Editing a nanobody against a Cupriavidus DUF1508 protein

The starting design is a 122-residue nanobody that cannot be placed with any certainty on its target, a DUF1508 domain-containing protein from Cupriavidus. Every structure here is computed, and every outcome comes from comparing predicted interfaces, with nothing measured.

Target sequence: MLNLNTRTLFESLMYKDRHLKFDVVERTYGDWCWTYTIDGRTTFSSHGNSYPTRELAAIDAMDEALLRIDKNPV

Starting nanobody: EVQLVESGGRLVRTGGSLRLSCAASGFTSGIRVYGWFRQAPGKEREVVAAISRKKGSTWHADSVKGRFTISRDNAKNTVYLQMNSLKPEDTAVYYCAAPGIDRATGRLKIYWGQGTQVTVSS

Structure prediction before any mutation:
Amino acid sequence: MLNLNTRTLFESLMYKDRHLKFDVVERTYGDWCWTYTIDGRTTFSSHGNSYPTRELAAIDAMDEALLRIDKNPV
Amino acid sequence: EVQLVESGGRLVRTGGSLRLSCAASGFTSGIRVYGWFRQAPGKEREVVAAISRKKGSTWHADSVKGRFTISRDNAKNTVYLQMNSLKPEDTAVYYCAAPGIDRATGRLKIYWGQGTQVTVSS
Repeated sequence: MLNLNTRTLFESLMYKDRHLKFDVVERTYGDWCWTYTIDGRTTFSSHGNSYPTRELAAIDAMDEALLRIDKNPV
Repeated sequence: EVQLVESGGRLVRTGGSLRLSCAASGFTSGIRVYGWFRQAPGKEREVVAAISRKKGSTWHADSVKGRFTISRDNAKNTVYLQMNSLKPEDTAVYYCAAPGIDRATGRLKIYWGQGTQVTVSS
């Protein structure tokens, strides 16, 4: 279980030899969304999901990315 | 009906402990993330902690890190906030929030509970 700090700005990390880069943006006030990219090649998005804070968006993005890598190891 | 119901808020003394619960019901697609928020009188609502559904990744605000712990029970669709070493500045109404699918639009929206009052006395 990963425990993240908001000030860390987890924009990238290595997980099971895959590189993750995260981008969390506020579309309008109180409406956050995310994308992440695996190995600089494949990008996934929150697909219209909305989050009230940057932190909630970031934690959801991290959770999905780690799960995706676990399901599809190298 | 989509519903979030907080419980467990009460008066406690400085240094005390308290556990809040937030029971979720009526969500059709499962909850991807829970957030605990708080709002003190005259202040803006602030996020305190967050937890994801699948891997259980967590985040805690610096002001509560080491004192508060978010956790969940997915079988019960319930999220918890264990609050230790409470201080007067933790006094607030505590809310939980979670995204859910708005049946009318098919789009995600954020649902909020009514809140539970936590008061920490000197």

Residues are numbered sequentially along each chain, without an antibody numbering scheme, and CDR1 to CDR3 are the nanobody's binding loops. Each step edits the parent, meaning the best nanobody so far.

Step 1 makes I110T in CDR3. With the parent's placement uncertain, I110 has no contacts to go by. Does predicted binding get worse or better?

Result: Much better, most likely, and this becomes the parent. T110 rests against target P52. A smaller, more polar side chain may suit this spot, though that contact alone does not explain so large a gain.

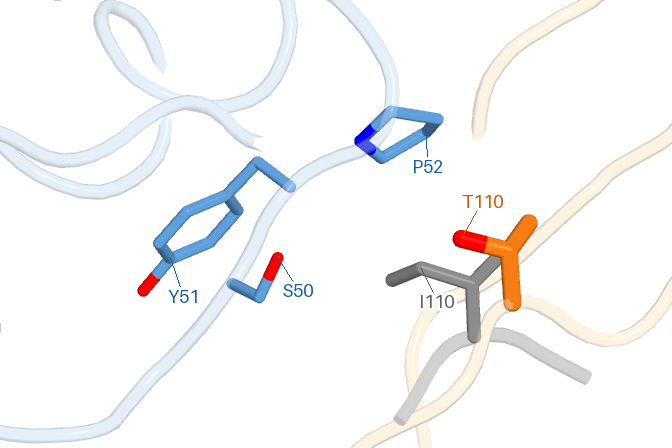
I110T beside target S50, Y51 and P52, with the old side chain gray, the new one orange and target residues blue. Each close-up shows one of several predicted models, with close polar atoms joined by dashes; some don't hold up in repeat predictions, and the text doesn't count them.

Step 2 pairs Y34M in CDR1 with T58S in CDR2. Y34 has no consistent partner, while T58 hydrogen-bonds backbone to backbone with target L2 and L4 and also bonds to N3. Keep, cut, or indifferent?

Result: Cut; predicted binding worsens. S58 retains only the bond to target L2, and M34 still has no partner. The lost bonds need not be the cause, since replacing Y34 could alter the nanobody's own packing.

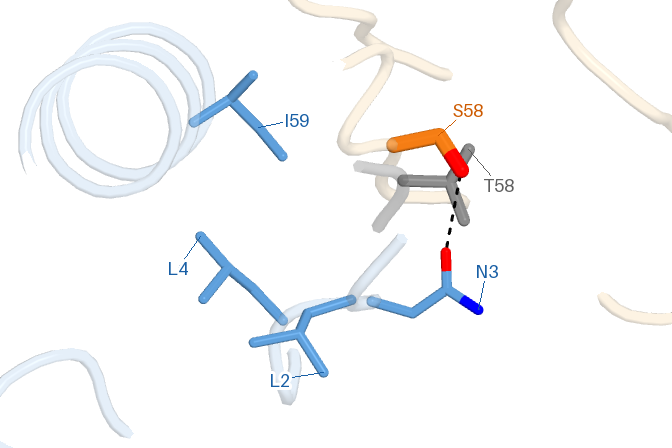
T58S with target L2, N3, L4 and I59.

Step 3 combines K55H, G56F and W59R in CDR2. K55 meets target D63, L66 and L67 and forms a salt bridge with D70. G56 grazes target M1, L2 and D63, and W59 lies against target L9, E55 and I59. Better, worse, or a tie?

Result: Far worse in the prediction, with no reliable placement. Trading a broad aromatic ring for a charged arginine beside hydrophobic residues is a plausible cause, but the edits cannot be separated here.

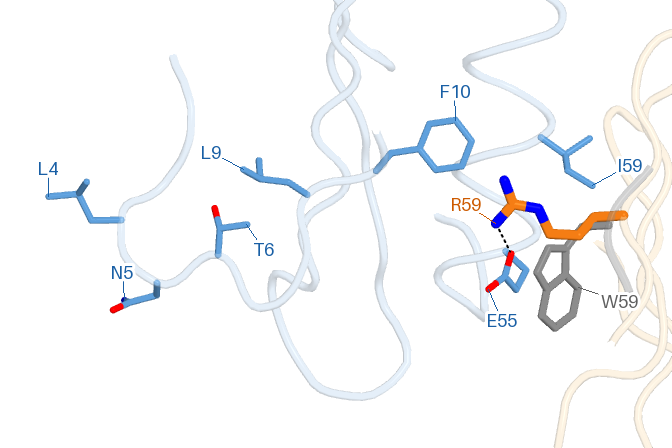
W59R among target L4, L9, E55 and I59.

Step 4 makes R32Y in CDR1 with S52Q and T58Y in CDR2. R32 forms salt bridges with target D60 and E64, S52 hydrogen-bonds to target D63, and T58 bonds to target L2, N3 and L4. Do these edits reduce binding?

Result: Yes, predicted binding falls sharply, and the complex becomes uncertain. Crowding from the larger side chains at 52 and 58, or the loss of charge at 32, could be responsible.

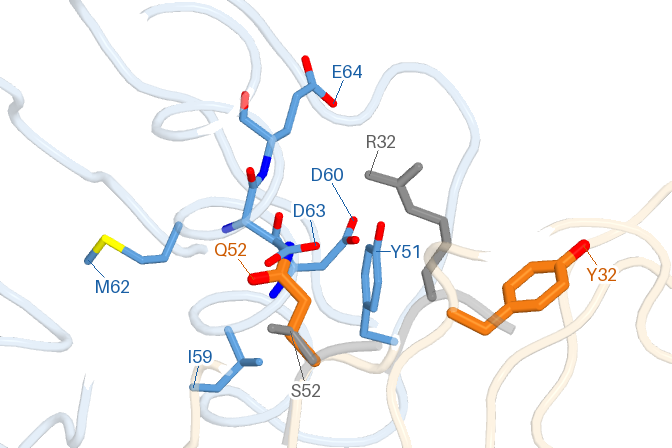
R32Y and S52Q laid onto the parent's pose, near target D60, D63 and E64.

Step 5 makes G35H in CDR1, where the glycine just brushes target L56. How does this change affinity?

Result: It is predicted to lower it greatly. The nanobody no longer settles into a clear position. Glycine has no side chain, so the likely reading is that the target helix passes too close to admit a histidine ring.

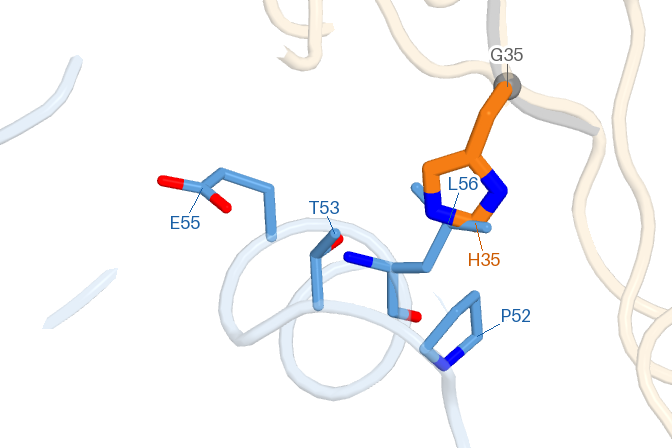
G35H laid onto the parent's pose, near target P52, T53, E55 and L56.

Step 6 pairs R53A and K55L in CDR2. R53 has no regular partner. K55 lies along target D63, L66 and L67, with a backbone hydrogen bond to D63 and a salt bridge to D70. Tighter, looser, or the same?

Result: Tighter, as modelled, and both edits carry forward. L55 keeps everything but the salt bridge. Nanobody R32 gains contact with target N49 and a hydrogen bond to Y51, which nanobody V33 now touches too. Leucine plausibly suits the target's leucine pair, although R53A may contribute as well.

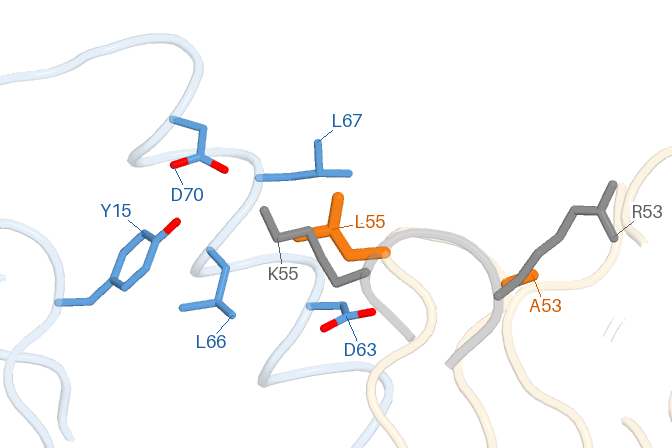
K55L and R53A with target D63, L66, L67 and D70.

Step 7 makes P99V in CDR3, where the proline sits against target Y51. Does predicted binding get worse or better?

Result: Better, most likely, so V99 joins the parent. It touches both target Y51 and P52. New hydrogen bonds link nanobody K54, R107 and L108 to target D63, G48 and N49 respectively, while the contacts just gained by nanobody R32 and V33 disappear. Removing proline's backbone constraint may let the loop settle more comfortably.

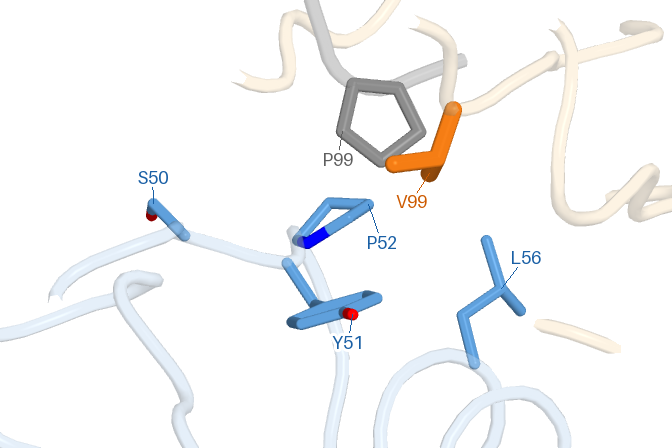
P99V with target S50, Y51, P52 and L56.

Step 8 combines R32I, S52H and R107H, one in each loop. R32 forms a salt bridge with target D60, S52 hydrogen-bonds to target D63, and R107 bonds to the backbone of target G48. Keep, cut, or indifferent?

Result: Cut; predicted binding worsens greatly, leaving no dependable arrangement. Each edit replaces a residue making a polar contact, so this step cannot assign the blame.

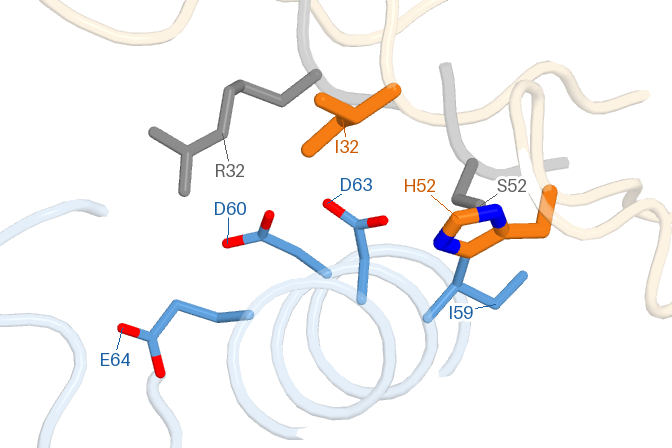
S52H and R32I near target I59, D60, D63 and E64.

Step 9 makes T58I in CDR2. The threonine pairs its backbone with target L2 and L4 and hydrogen-bonds to N3. Better, worse, or a tie?

Result: A predicted tie, and the parent stays. I58 leans on target N3 without those hydrogen bonds, which suggests they matter less than they appear to.

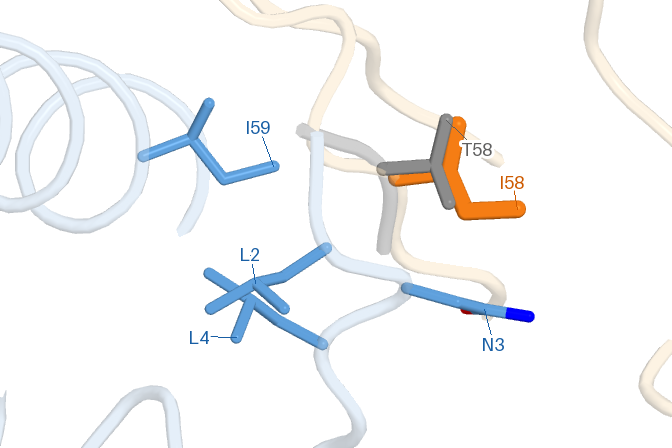
T58I with target L2, N3, L4 and I59.

Step 10 makes G56F alone, at the CDR2 glycine that skims target M1, L2 and D63. Does it reduce binding?

Result: No, predicted binding holds, and the parent is unchanged. F56 lies against target M1, while nanobody S52 and K54 lose some contact with target D63 and L67. The gain and losses may cancel. This also points toward the other edits, or the combination, as the trouble in step 3.

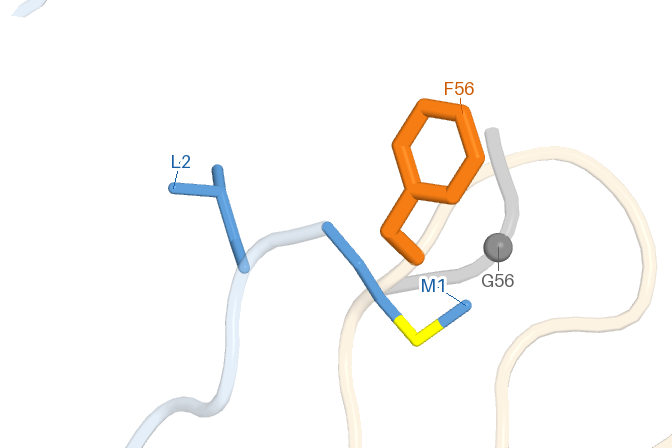
G56F beside target M1 and L2.

Step 11 combines G56L, W59H and T110I. G56 makes only those glancing contacts, W59 spreads across target L4, N5, L9 and E55, and T110 rests on target P52. How does affinity change?

Result: It is expected to drop a long way. L56 finds no stable partner, H59 reaches only target E55, and I110 still touches target P52. Nanobody V47, K54 and S57 also lose contacts. Undoing step 1 probably matters, and the smaller ring at 59 may add to the cost.

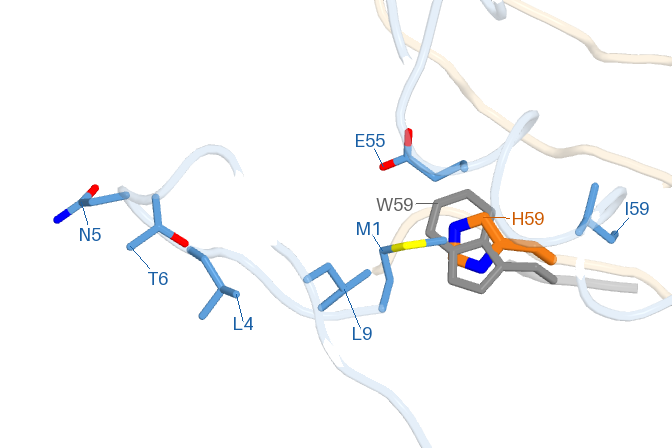
W59H among target L4, N5, L9 and E55.

Step 12 makes S52H alone. This CDR2 serine sits against target D63 and hydrogen-bonds to it. Tighter, looser, or the same?

Result: Much looser in the prediction, with no trustworthy placement. This edit would be enough to account for step 8. Glutamine here also belongs to a far worse variant, so the site probably has room for a small hydroxyl and little else.

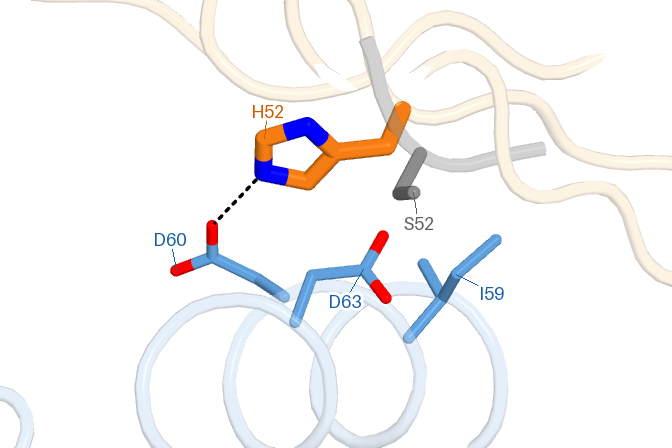
S52H near target I59, D60 and D63.

Step 13 pairs K54W in CDR2 with L108K in CDR3. K54 touches target L67 and bonds through its backbone to D63. L108 lies against target N49 and Y51, with a backbone bond to N49. Does predicted binding get worse or better?

Result: Worse, most likely. W54 keeps target L67 but loses the D63 bond, and K108 trades target Y51 for salt bridges with D60 and E64. Nanobody W112 gains target P52, while nanobody S57 and T58 lose contacts, including those with target L2. The new charge pairs apparently do not repay the losses, though neither edit is isolated.

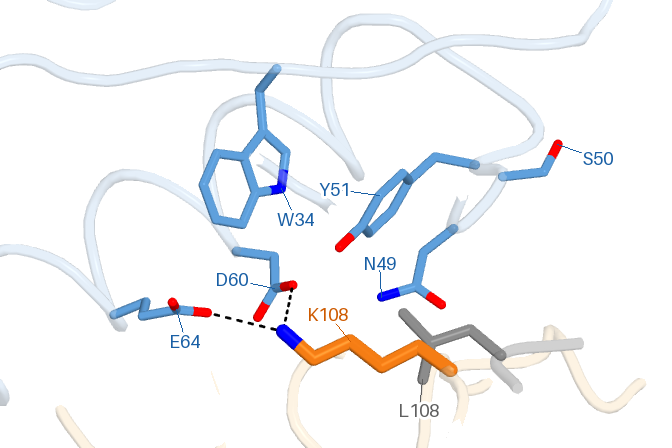
L108K with target N49, Y51, D60 and E64.

Step 14 combines R32K in CDR1 with A53G and S57L in CDR2. R32 has its salt bridge to target D60, and A53 grazes target D63. S57 touches target L2 and I59 and hydrogen-bonds to the L2 backbone. Keep, cut, or indifferent?

Result: Keep; predicted binding improves, and all three enter the parent. L57 gives up the hydrogen bond but spans target L2, I59, M62, D63 and L66. K32 and G53 make only faint contact, and nanobody V33 and W59 lose target D60 and L9 respectively. Leucine filling a largely hydrophobic patch is an appealing explanation, but it is not tested alone.

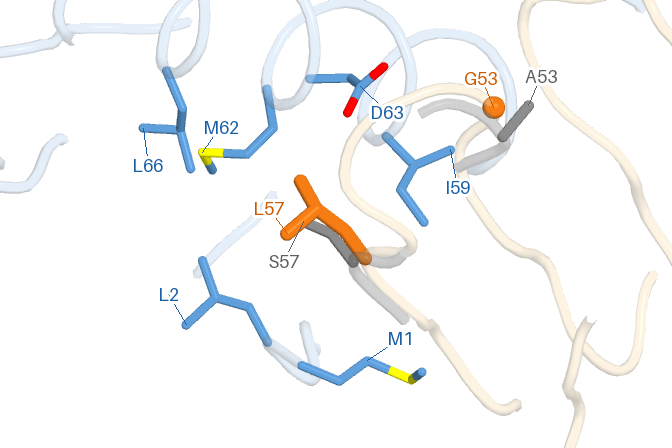
S57L and A53G with target L2, I59, M62, D63 and L66.

Step 15 makes V99N in CDR3, where valine rests against target Y51 and P52. Better, worse, or a tie?

Result: A tie, as computed, so valine stays. N99 keeps target Y51 and hydrogen-bonds to N49 and the S50 backbone. Other contacts shift both ways: nanobody K32 gains a salt bridge to target E64, for instance, while nanobody L108 loses its bond to target N49. That such different residues tie supports the idea that leaving proline is what helps.

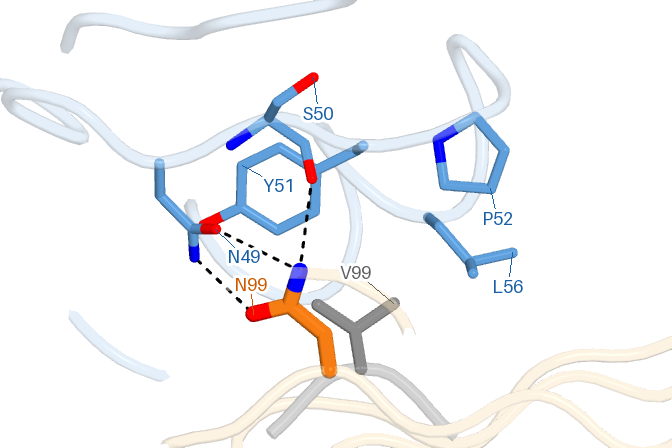
V99N with target N49, S50, Y51 and P52.

Step 16 makes G53S in CDR2, where glycine only brushes target D63. Does it reduce binding?

Result: No, modelled binding holds, and the parent stands. S53 is just as marginal, although nanobody L57 gains contact with target L4. The side chain at 53 probably contributes little directly.

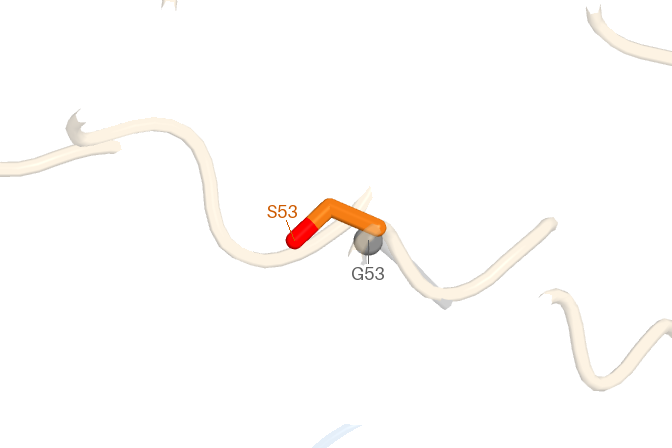
G53S, with no target residue close enough to draw.

Step 17 pairs L55M in CDR2 with K109R in CDR3. L55 lies along target D63, L66 and L67, its backbone bonded to D63, while K109 has no lasting contact. How does affinity change?

Result: It is predicted to stay about the same, so neither edit is kept. M55 reproduces leucine's contacts, and R109 remains unengaged. Either hydrophobic side chain seems to serve at 55.

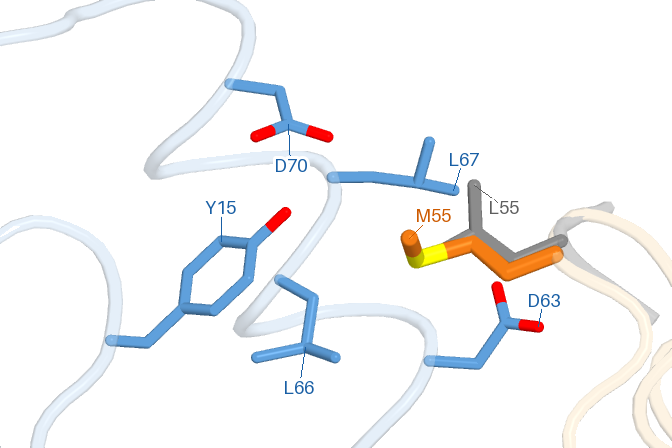
L55M with target D63, L66, L67 and D70.

Step 18 pairs G53S with I101P in CDR3. G53 skims target D63, and I101 has no regular partner. Tighter, looser, or the same?

Result: The same, by prediction, and the parent remains. Neither position changes its contacts, and the loop appears to accommodate proline at 101.

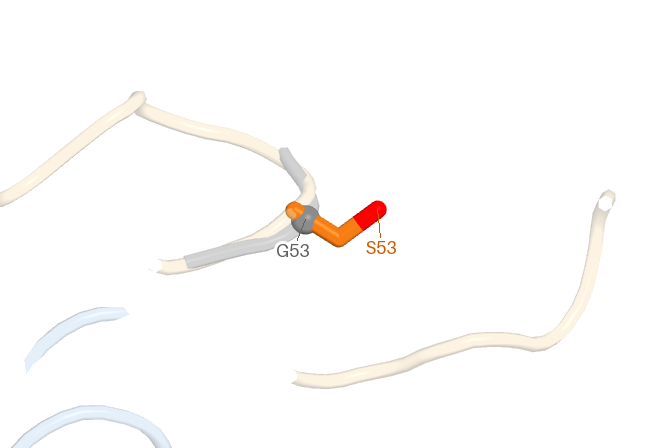
G53S, with no target residue within drawing range.

Step 19 makes T58L, replacing the CDR2 threonine that hydrogen-bonds to target L2, N3 and L4. Does predicted binding get worse or better?

Result: Most likely neither, so threonine stays. L58 loses those bonds and only grazes target L4 and I59. Nanobody L57 and W59 pick up target L4 and L9 respectively, which may compensate.

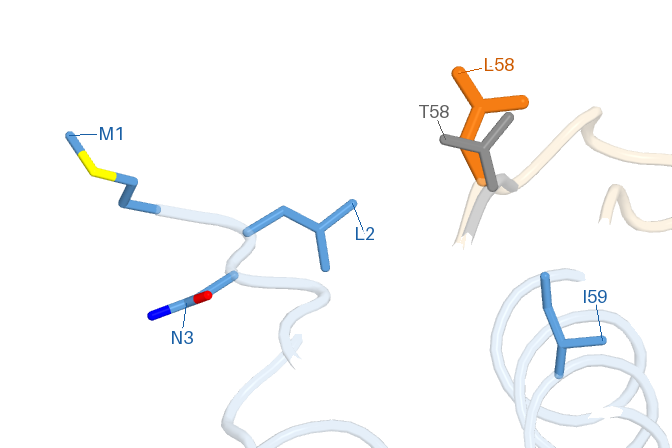
T58L with target M1, L2, N3 and I59.

The best design overall comes from step 14 and differs from the start by R32K, R53G, K55L, S57L, P99V and I110T. It ranks far above the start and has a confidently predicted interface.

Final nanobody: EVQLVESGGRLVRTGGSLRLSCAASGFTSGIKVYGWFRQAPGKEREVVAAISGKLGLTWHADSVKGRFTISRDNAKNTVYLQMNSLKPEDTAVYYCAAVGIDRATGRLKTYWGQGTQVTVSS

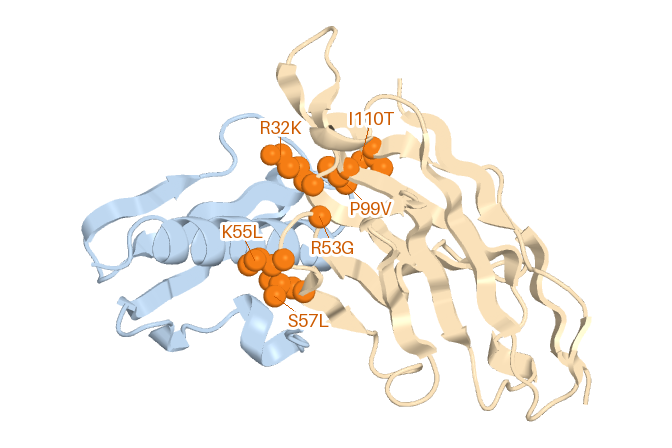
The whole final complex, with the target pale blue, the nanobody pale orange and side chains that differ from the start as orange spheres.

The predictions favor a binder that covers the target's helical face from E55 to L67 with mostly hydrophobic side chains. Nanobody L55 and L57 lie over target I59, M62, L66 and L67, while nanobody V33, F37, V47 and A50 cover the stretch from target T53 to I59. Within this face, target D63 takes hydrogen bonds from nanobody S52 and the backbones of K54 and L55.

On one flank, nanobody W59 and T58 meet the target's N-terminal segment. The large aromatic at 59 looks worth keeping, whereas 58 tolerates isoleucine or leucine. On the other, CDR3 meets the target loop from N49 to P52, where the predictions favor nanobody threonine over isoleucine at 110 and valine or asparagine over proline at 99, with leucine retained at 108.

The clearest thing to avoid is bulk at nanobody G35 and S52, where a lone histidine undoes the predicted complex. Nor do the predictions reward salt bridges for their own sake: two improving steps give one up, and a variant that adds them ranks worse.